The target is a MarR family winged helix-turn-helix transcriptional regulator from Pseudomonas.

Target sequence: MEKHPFHVDQRPDVMVPYRKYIYKYGSQTMTKTAEIPTSDNDKHPSTQTTTYMLAQAFHALRALWIEPALKAENLTSLQFTLLSVVDRHAGLSSADLSRRFYVTPQTMGQVLSALETRGLLIREENPANRRLLAMSLTPTGHALVKTCQTHMQQIEQEVFGELNEKELVKFRTTLHKIVGKIRER

Starting minibinder sequence: GPSDEEIEDFERIQREMARELEAAEQERERAAKEGGEEAREEAQQLYEKLLDDLGFFNFLMWLLMQ

Predicted starting complex, target first:
Amino acid sequence: MEKHPFHVDQRPDVMVPYRKYIYKYGSQTMTKTAEIPTSDNDKHPSTQTTTYMLAQAFHALRALWIEPALKAENLTSLQFTLLSVVDRHAGLSSADLSRRFYVTPQTMGQVLSALETRGLLIREENPANRRLLAMSLTPTGHALVKTCQTHMQQIEQEVFGELNEKELVKFRTTLHKIVGKIRER
Amino acid sequence: GPSDEEIEDFERIQREMARELEAAEQERERAAKEGGEEAREEAQQLYEKLLDDLGFFNFLMWLLMQ
Repeated sequence: MEKHPFHVDQRPDVMVPYRKYIYKYGSQTMTKTAEIPTSDNDKHPSTQTTTYMLAQAFHALRALWIEPALKAENLTSLQFTLLSVVDRHAGLSSADLSRRFYVTPQTMGQVLSALETRGLLIREENPANRRLLAMSLTPTGHALVKTCQTHMQQIEQEVFGELNEKELVKFRTTLHKIVGKIRER
Repeated sequence: GPSDEEIEDFERIQREMARELEAAEQERERAAKEGGEEAREEAQQLYEKLLDDLGFFNFLMWLLMQ
């Protein structure tokens, strides 16, 4: 039974490069060995630094779970986030979104145009300033945001469901504590 | 919810990532003018990677702010 959290492409042959690519994250330039390590002593948690384990978890969660789930709906994380912001805050202009997302007006225009072409959002004249177009989601766009929110909830359950409730609370509390220390510099 | 200090730090990171993305856009324009197909492809790939990274950072901030 596949333990992969989401549909990967239908061609297992192309999966091999993905495994090697993921194995290379961080600043390490790994020696090119077999696509899957064959030695148990290479990946024992007691022999890895905590920093490496944290980076590994983050990059794997992003690359193997979150981004594939959004890609299955033909969305990037930027596009999903943009739709979510518009869903919560109808009436924002392209300029408002460009400032909020820290992308250039040209890039924001291209992203919004692509989403509009897919029928996920529309632009209407802003009653307060007719030169500014206000963004809102179509019913299809709203439904897509809900679908992706469900995907995110499912990812949380599948990835962290290995932990019982007490373990998960302890894990989250420990992470919160460490993040607090890190931010003190 | 995140503290004001956490929000300020995140916005600092966003501005830093935005500067990198803008620099990559300028390099993409330079590569288009200077004409090598390989240089154009490399510049485009870097731009797309930086845009994806900033986009994912924005996604994480959105989750945090909820």

All structures and binding effects described here are computed predictions, not measurements.

In round 1, Q14I+L21F+F56L appears strongly detrimental to predicted binding. Phe56, in the binder's second helix, lies against target Phe58, Arg62, Ile66 and Glu67 and forms a backbone hydrogen bond with Ser77. The smaller leucine reaches only Phe58 and Arg62. In the binder's first helix, Ile14 keeps the contact with target Tyr102, and position 21 trades a marginal contact with Val103 for one with Thr107. Losing the broad aromatic surface at position 56 is the likeliest cause, although it is not tested alone. The starting sequence remains the working design.

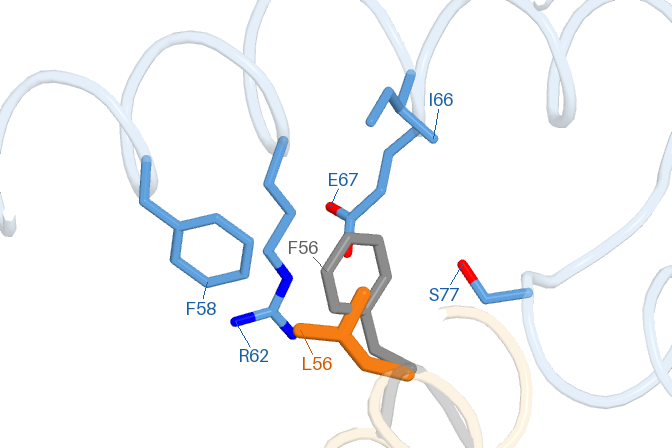
F56L beside target Phe58, Arg62, Ile66, Glu67 and Ser77, with the old side chain in gray, the new one in orange and target residues in blue. These views use one predicted model apiece and draw its polar contacts as dashes; the text follows the consensus of the predictions, so the two can differ.

When A18S is modeled in round 2, the complex is stabilized. Ala18, in the binder's first helix, rests against target Tyr102. Serine preserves that contact and adds a hydrogen bond to the Tyr102 backbone. Loops often leave backbone polar groups available, and a small hydroxyl side chain seems able to reach one here without crowding it. A18S enters the working design.

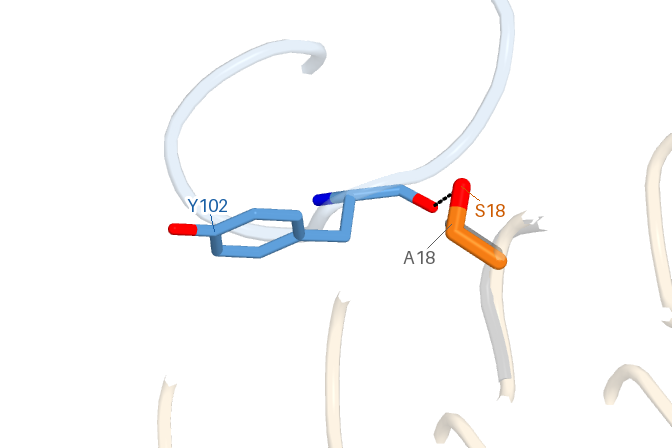
A18S beside target Tyr102, with the old binder laid onto the new pose.

The binder bearing E6D+Q14L+E29N, in round 3, is predicted to engage the target more tightly than the working design does. All three positions lie in the first helix. Glu6 merely rests against target Arg183, whereas the shorter Asp6 forms a salt bridge with it. Leu14 offers a nonpolar surface to target Tyr102 in place of glutamine. Asn29 turns a glancing contact with target Gln106 into a hydrogen bond, and binder Arg28 gains another with target Gln110. The benefit cannot be assigned to any one substitution, and all three are carried forward.

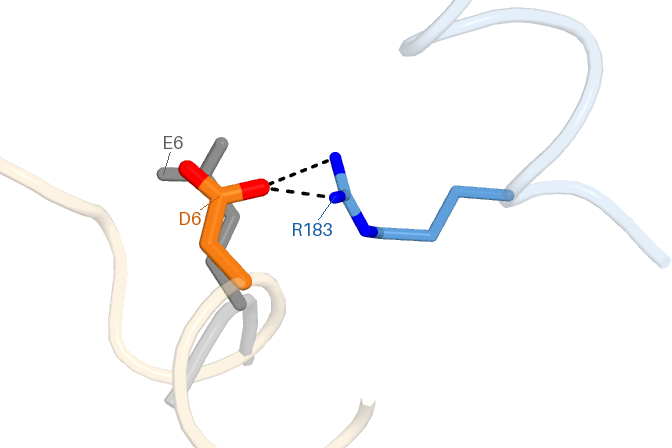
E6D beside target Arg183.

In round 4, the predicted affinity of the E42A+Q44K+D52S variant is about the same as that of the working design. Positions 42 and 44, in the binder's second helix, have no lasting contact with the target before or after. Ser52 retains the backbone hydrogen bond that Asp52 makes with target Arg62 and adds a further hydrogen bond to it, to no evident benefit. The set is not adopted.

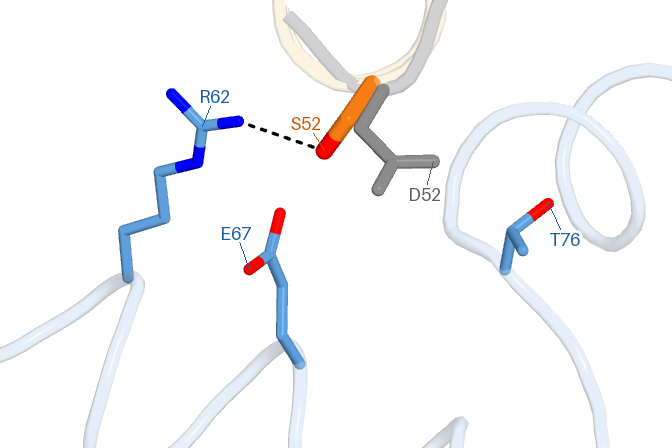
D52S beside target Arg62, Glu67 and Thr76.

D52S alone, in round 5, appears inconsequential for predicted binding. Serine again keeps the backbone hydrogen bond to target Arg62 and forms an additional one. The new bond may simply offset the loss of a negative charge near the arginine, or be too exposed to water to add much. Asp52 stays.

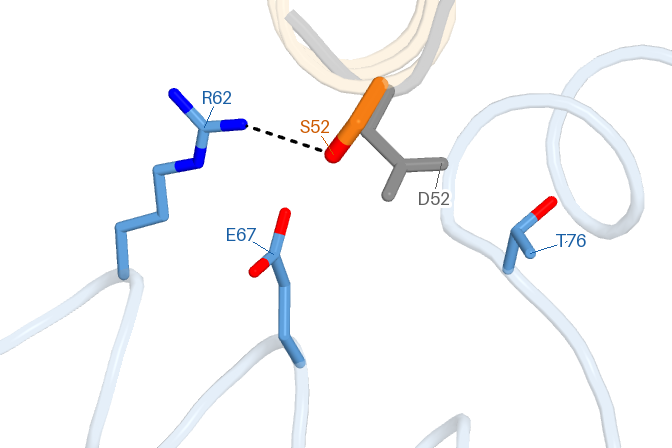
D52S and the neighboring target residues Arg62, Glu67 and Thr76.

When S18G+E25I+F59Y is modeled in round 6, the complex is destabilized. Gly18 gives up the hydrogen bond to target Tyr102 and only grazes that residue. Glu25, in the binder's first helix, hydrogen-bonds to target Thr104 and Thr107, including the Thr107 backbone, and lies against Gln106; isoleucine cannot make these bonds and only brushes Thr107. In the second helix, Tyr59 keeps the contacts of Phe59 with target Ile66 and Phe80 but loses Met152, perhaps because a hydroxyl suits this nonpolar patch poorly. The hydrogen bonds of binder Arg28 and Asn29 also disappear, as does the contact of binder Leu51 with Thr107, while Phe56 gains some packing against target Ser77. Any of the three substitutions could contribute, and none is kept.

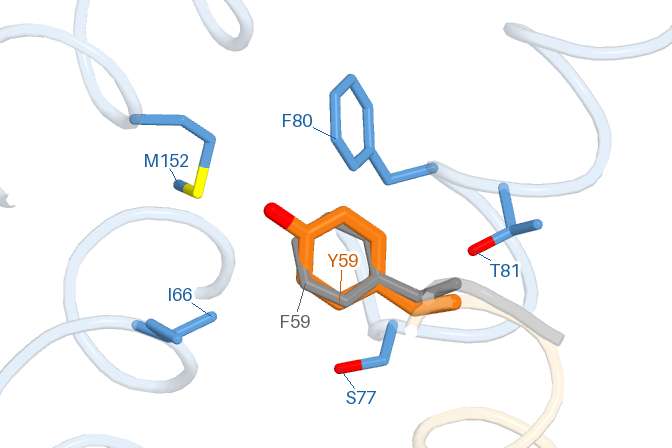
F59Y beside target Ile66, Ser77, Phe80, Thr81 and Met152.

The binder bearing R12M+D52M+F56A, in round 7, is predicted to engage the target far less tightly than the working design does. Ala56 retains only faint contact with target Arg62 and Ser77, leaving Phe58 and Ile66 without their aromatic partner. Met52 loses the backbone hydrogen bond to Arg62, and binder Asp53 loses its salt bridge to the same residue. Position 12 stays clear of the target. Together with round 1, this suggests that position 56 needs a large ring, though Met52 may share the blame. The variant is discarded.

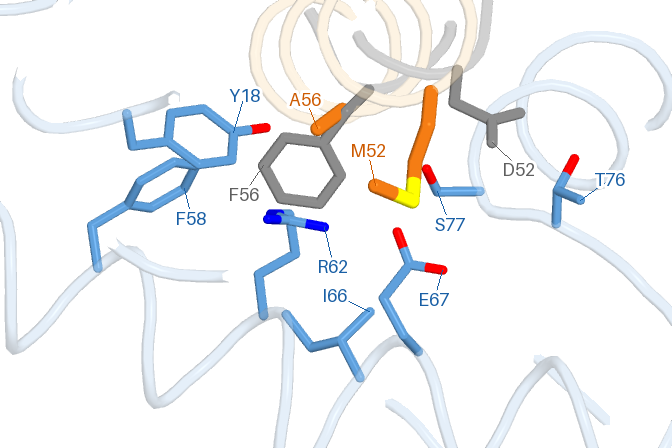
F56A and D52M among target Tyr18, Phe58, Arg62, Ile66, Glu67, Thr76 and Ser77.

In round 8, the modeled affinity of the R19K variant essentially matches that of the working design. The substitution conserves a positive charge in the binder's first helix, and neither side chain makes a steady contact with the target. Arg19 is retained in the binder.

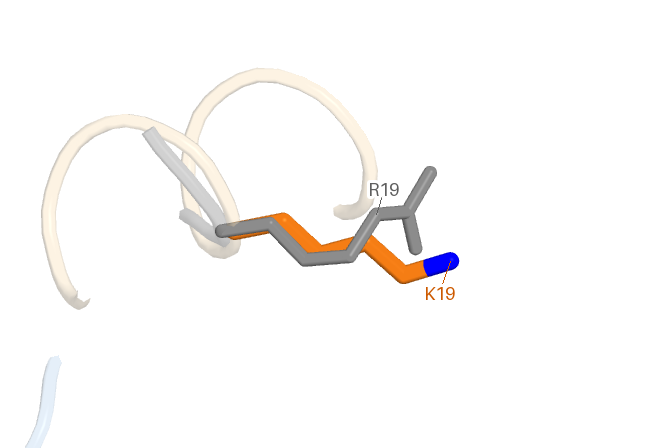
R19K, with no target residue close enough to be drawn.

S18D+L51F+L54F, in round 9, appears highly detrimental to predicted binding. Asp18 loses the hydrogen bond to the target's Tyr102 backbone and only skims Tyr102 and Val103. In the binder's second helix, Phe51 meets target Leu78 and Thr107 as leucine does, and Phe54 adds Tyr102 to the existing Val103 contact. Binder Trp62 also gains target Phe80, but binder Glu22 and Glu25 both lose their hold on target Thr104. The charge at position 18, the added bulk, or both may displace the first helix from this loop. None of the substitutions is carried forward.

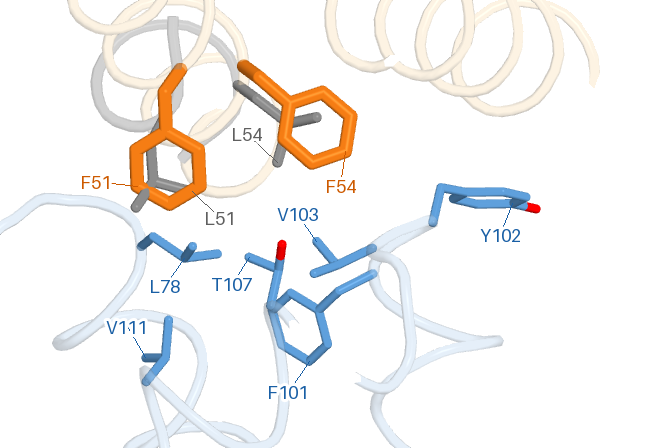
L51F and L54F beside target Leu78, Phe101, Tyr102, Val103, Thr107 and Val111.

When Q45K is modeled in round 10, the complex is essentially unaffected. Position 45, in the binder's second helix, has no persistent target contact as either glutamine or lysine, so the added charge presumably finds no partner. The working design is unchanged.

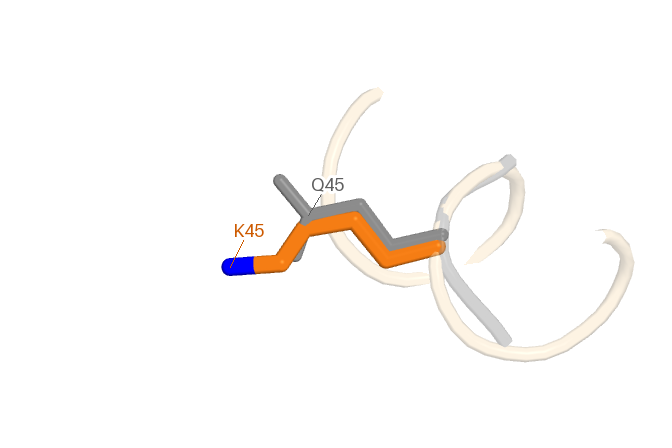
Q45K, with no target residue near enough to be shown.

The binder bearing E5D+L14M+E25I, in round 11, is expected to engage the target less tightly than the working design does. Asp5 and Met14 preserve the contacts with target Arg183 and Tyr102, respectively. Ile25, however, forfeits the glutamate's hydrogen bonds to target Thr104 and Thr107, and the bonds from binder Arg28 to Gln110 and Asn29 to Gln106 vanish too. The same losses accompany E25I in round 6, which suggests that Glu25 holds this stretch of the first helix against the target. The set is dropped.

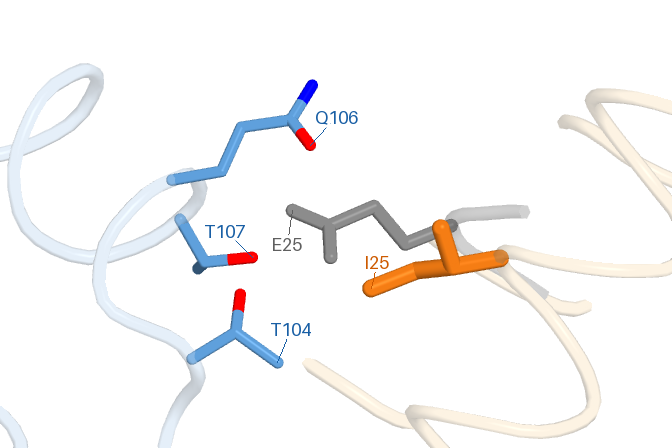
E25I beside target Thr104, Gln106 and Thr107.

In round 12, the I7V+D53N+W62F variant's predicted affinity is comparable to that of the working design. Binder Asp53 forms salt bridges with target Arg19 and Arg62, whereas asparagine keeps only a hydrogen bond to Arg62. Phe62, near the end of the binder's second helix, covers the same target residues as tryptophan: Thr81, Ser84, Val85 and Arg88. Position 7 makes no steady contact. Unless opposing effects cancel, the charge at position 53 is dispensable and a smaller ring suffices at position 62. The substitutions are not adopted.

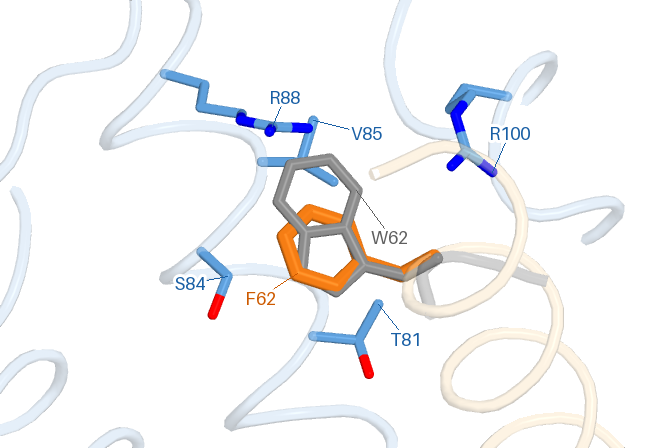
W62F beside target Thr81, Ser84, Val85, Arg88 and Arg100.

F57Y, in round 13, appears to have little bearing on computed binding. Phe57, in the binder's second helix, leans against target Phe58, and tyrosine makes only slight contact there. That the looser fit costs so little suggests a peripheral role for this ring. Phe57 stays.

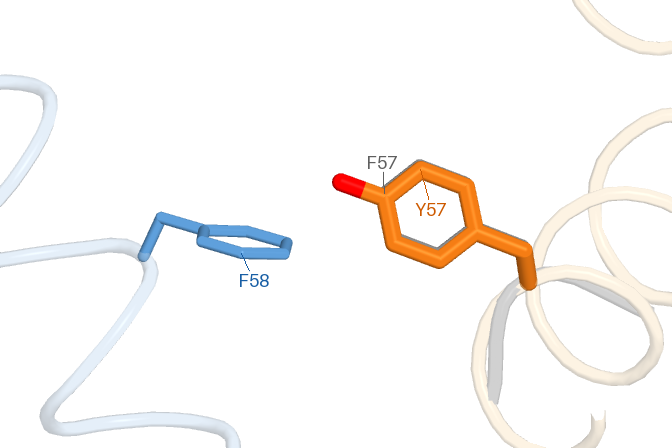
F57Y beside target Phe58.

When E16A is modeled in round 14, the complex is about as stable as before. Glu16, in the binder's first helix, only brushes target Met15, and alanine removes that contact, which seemingly contributes little. The working design keeps Glu16.

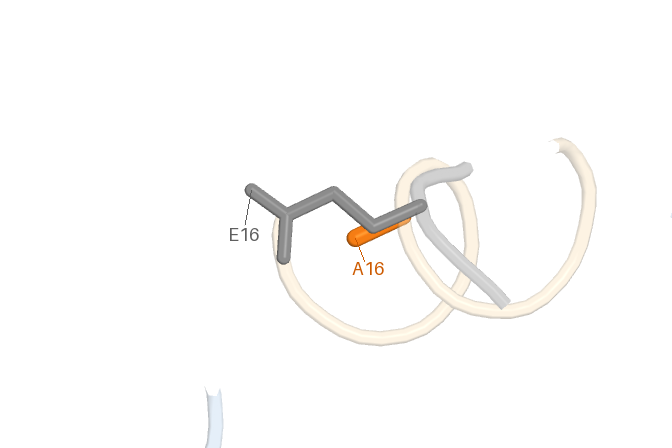
E16A, with no target residue within drawing range.

The binder bearing D6E+Y47F+W62P, in round 15, is predicted to engage the target much less tightly than the working design does. Glu6 falls back from a salt bridge with target Arg183 to simple packing. Phe47, in the second helix, lacks the hydroxyl with which tyrosine bonds to target Thr107. Pro62 loses all of the tryptophan's contacts with target Thr81, Ser84, Val85 and Arg88, and proline also tends to disrupt helices. The binder shifts on the target, and its Arg28 loses the bond to Gln110. Pro62 is the most plausible cause, but all three substitutions remove interactions, and none is kept.

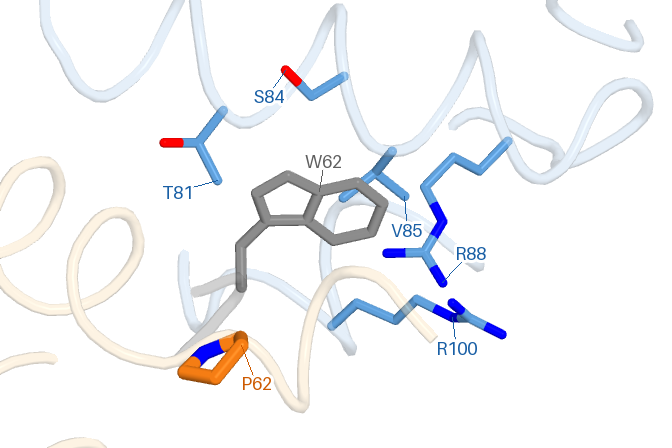
W62P beside target Thr81, Ser84, Val85, Arg88 and Arg100.

In round 16, the computed affinity of the D52A variant is close to that of the working design. Ala52 loses the backbone hydrogen bond to target Arg62 and sits only loosely by Arg62 and Ser77, while binder Glu5 gains a salt bridge with target Arg183. That distant gain could mask a small cost. Still, with serine also tolerated, position 52 seems to accept small side chains whether or not they are charged. Asp52 is retained.

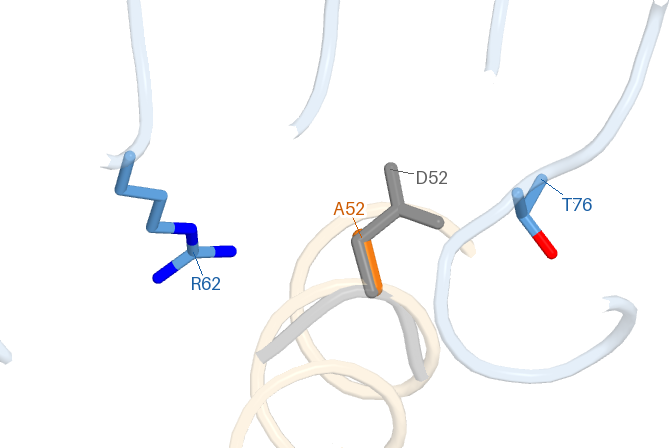
D52A beside target Arg62 and Thr76.

S18D+R28N+D53E, in round 17, appears strongly detrimental to modeled binding. Asp18 still lies against target Tyr102 but no longer bonds to its backbone. Asn28 does not reach target Gln110, and Glu53 keeps the salt bridge with target Arg62 while losing that with Arg19. Binder Leu21 gains packing against target Val103. Since round 12 tolerates losing the Arg19 bridge, suspicion falls on positions 18 and 28. Asp18 also features in the large loss of round 9, and a carboxylate, unable to donate a hydrogen bond as serine can, may be poorly accommodated against this loop. The variant is set aside.

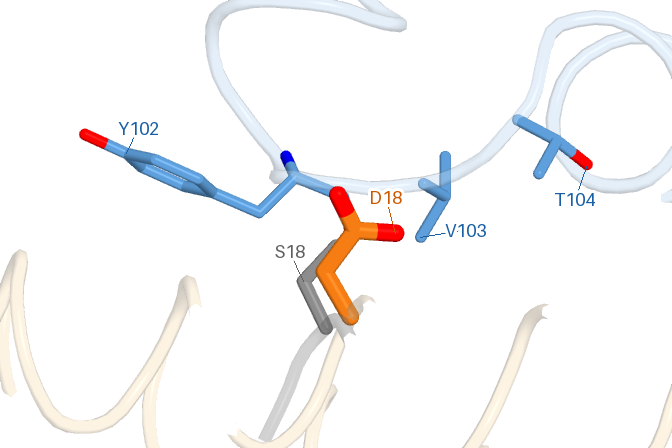
S18D beside target Tyr102, Val103 and Thr104.

When E11Q is modeled in round 18, the complex is largely unaffected. Position 11, in the binder's first helix, only grazes target Tyr102 with either side chain, so its charge seems to matter little. Glu11 stays.

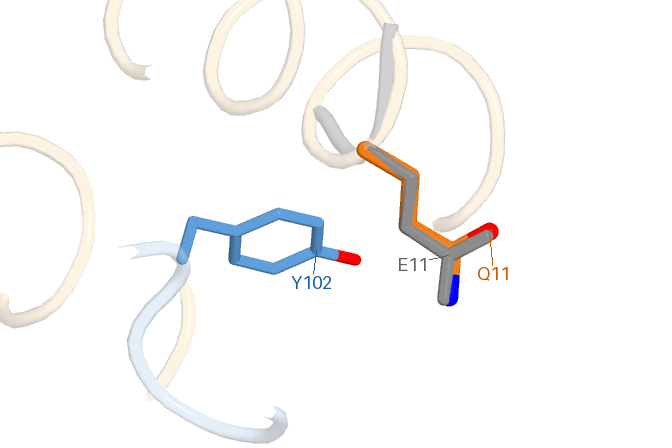
E11Q beside target Tyr102.

The best design overall is the working design from round 3, carrying E6D+Q14L+A18S+E29N. It is predicted to bind better than the starting sequence, and its interface is modeled with confidence.

Final sequence: GPSDEDIEDFERILREMSRELEAAEQERNRAAKEGGEEAREEAQQLYEKLLDDLGFFNFLMWLLMQ

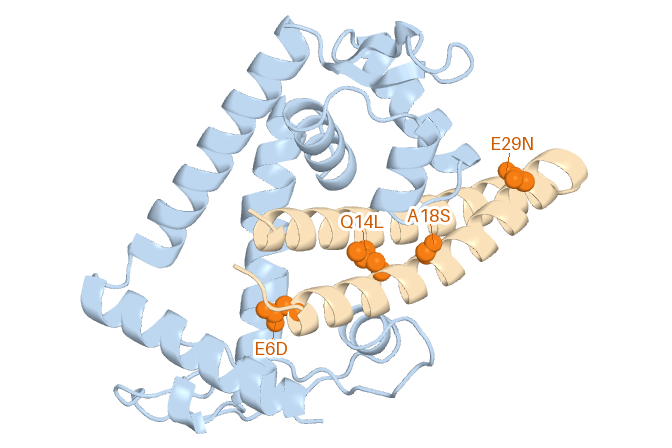
The whole final complex, with the target in pale blue, the binder in pale orange and the side chains that differ from the start as orange spheres.

The predictions favor a binder whose second helix supplies large nonpolar side chains. These include phenylalanine at position 56 against target Phe58, Arg62 and Ile66, phenylalanine at 59 against Ile66, Phe80 and Met152, and tryptophan or phenylalanine at 62 over Thr81, Ser84, Val85 and Arg88. Binder Leu51 and Leu54 cover target Leu78 and Val103, while Tyr47 and Asn58 add hydrogen bonds to Thr107 and the Phe101 backbone.

On the first helix, the predictions favor well-placed polar groups. Serine at position 18, bonded to the target's Tyr102 backbone, is the only substitution that improves predicted binding in isolation, and binder Leu14 sits against the same tyrosine. Binder Glu25 bonds to target Thr104 and Thr107, Arg28 and Asn29 reach Gln110 and Gln106, and Asp6 and Asp9 pair with Arg183.

The models argue against shrinking position 56, placing proline at 62, aspartate or glycine at 18, or isoleucine at 25, and possibly against enlarging positions 51 and 54, although each warning rests on combined substitutions. The changes tried at binder positions 7, 11, 16, 19, 42, 44, 45 and 57, like serine or alanine at 52 and asparagine at 53, are tolerated but offer no predicted gain.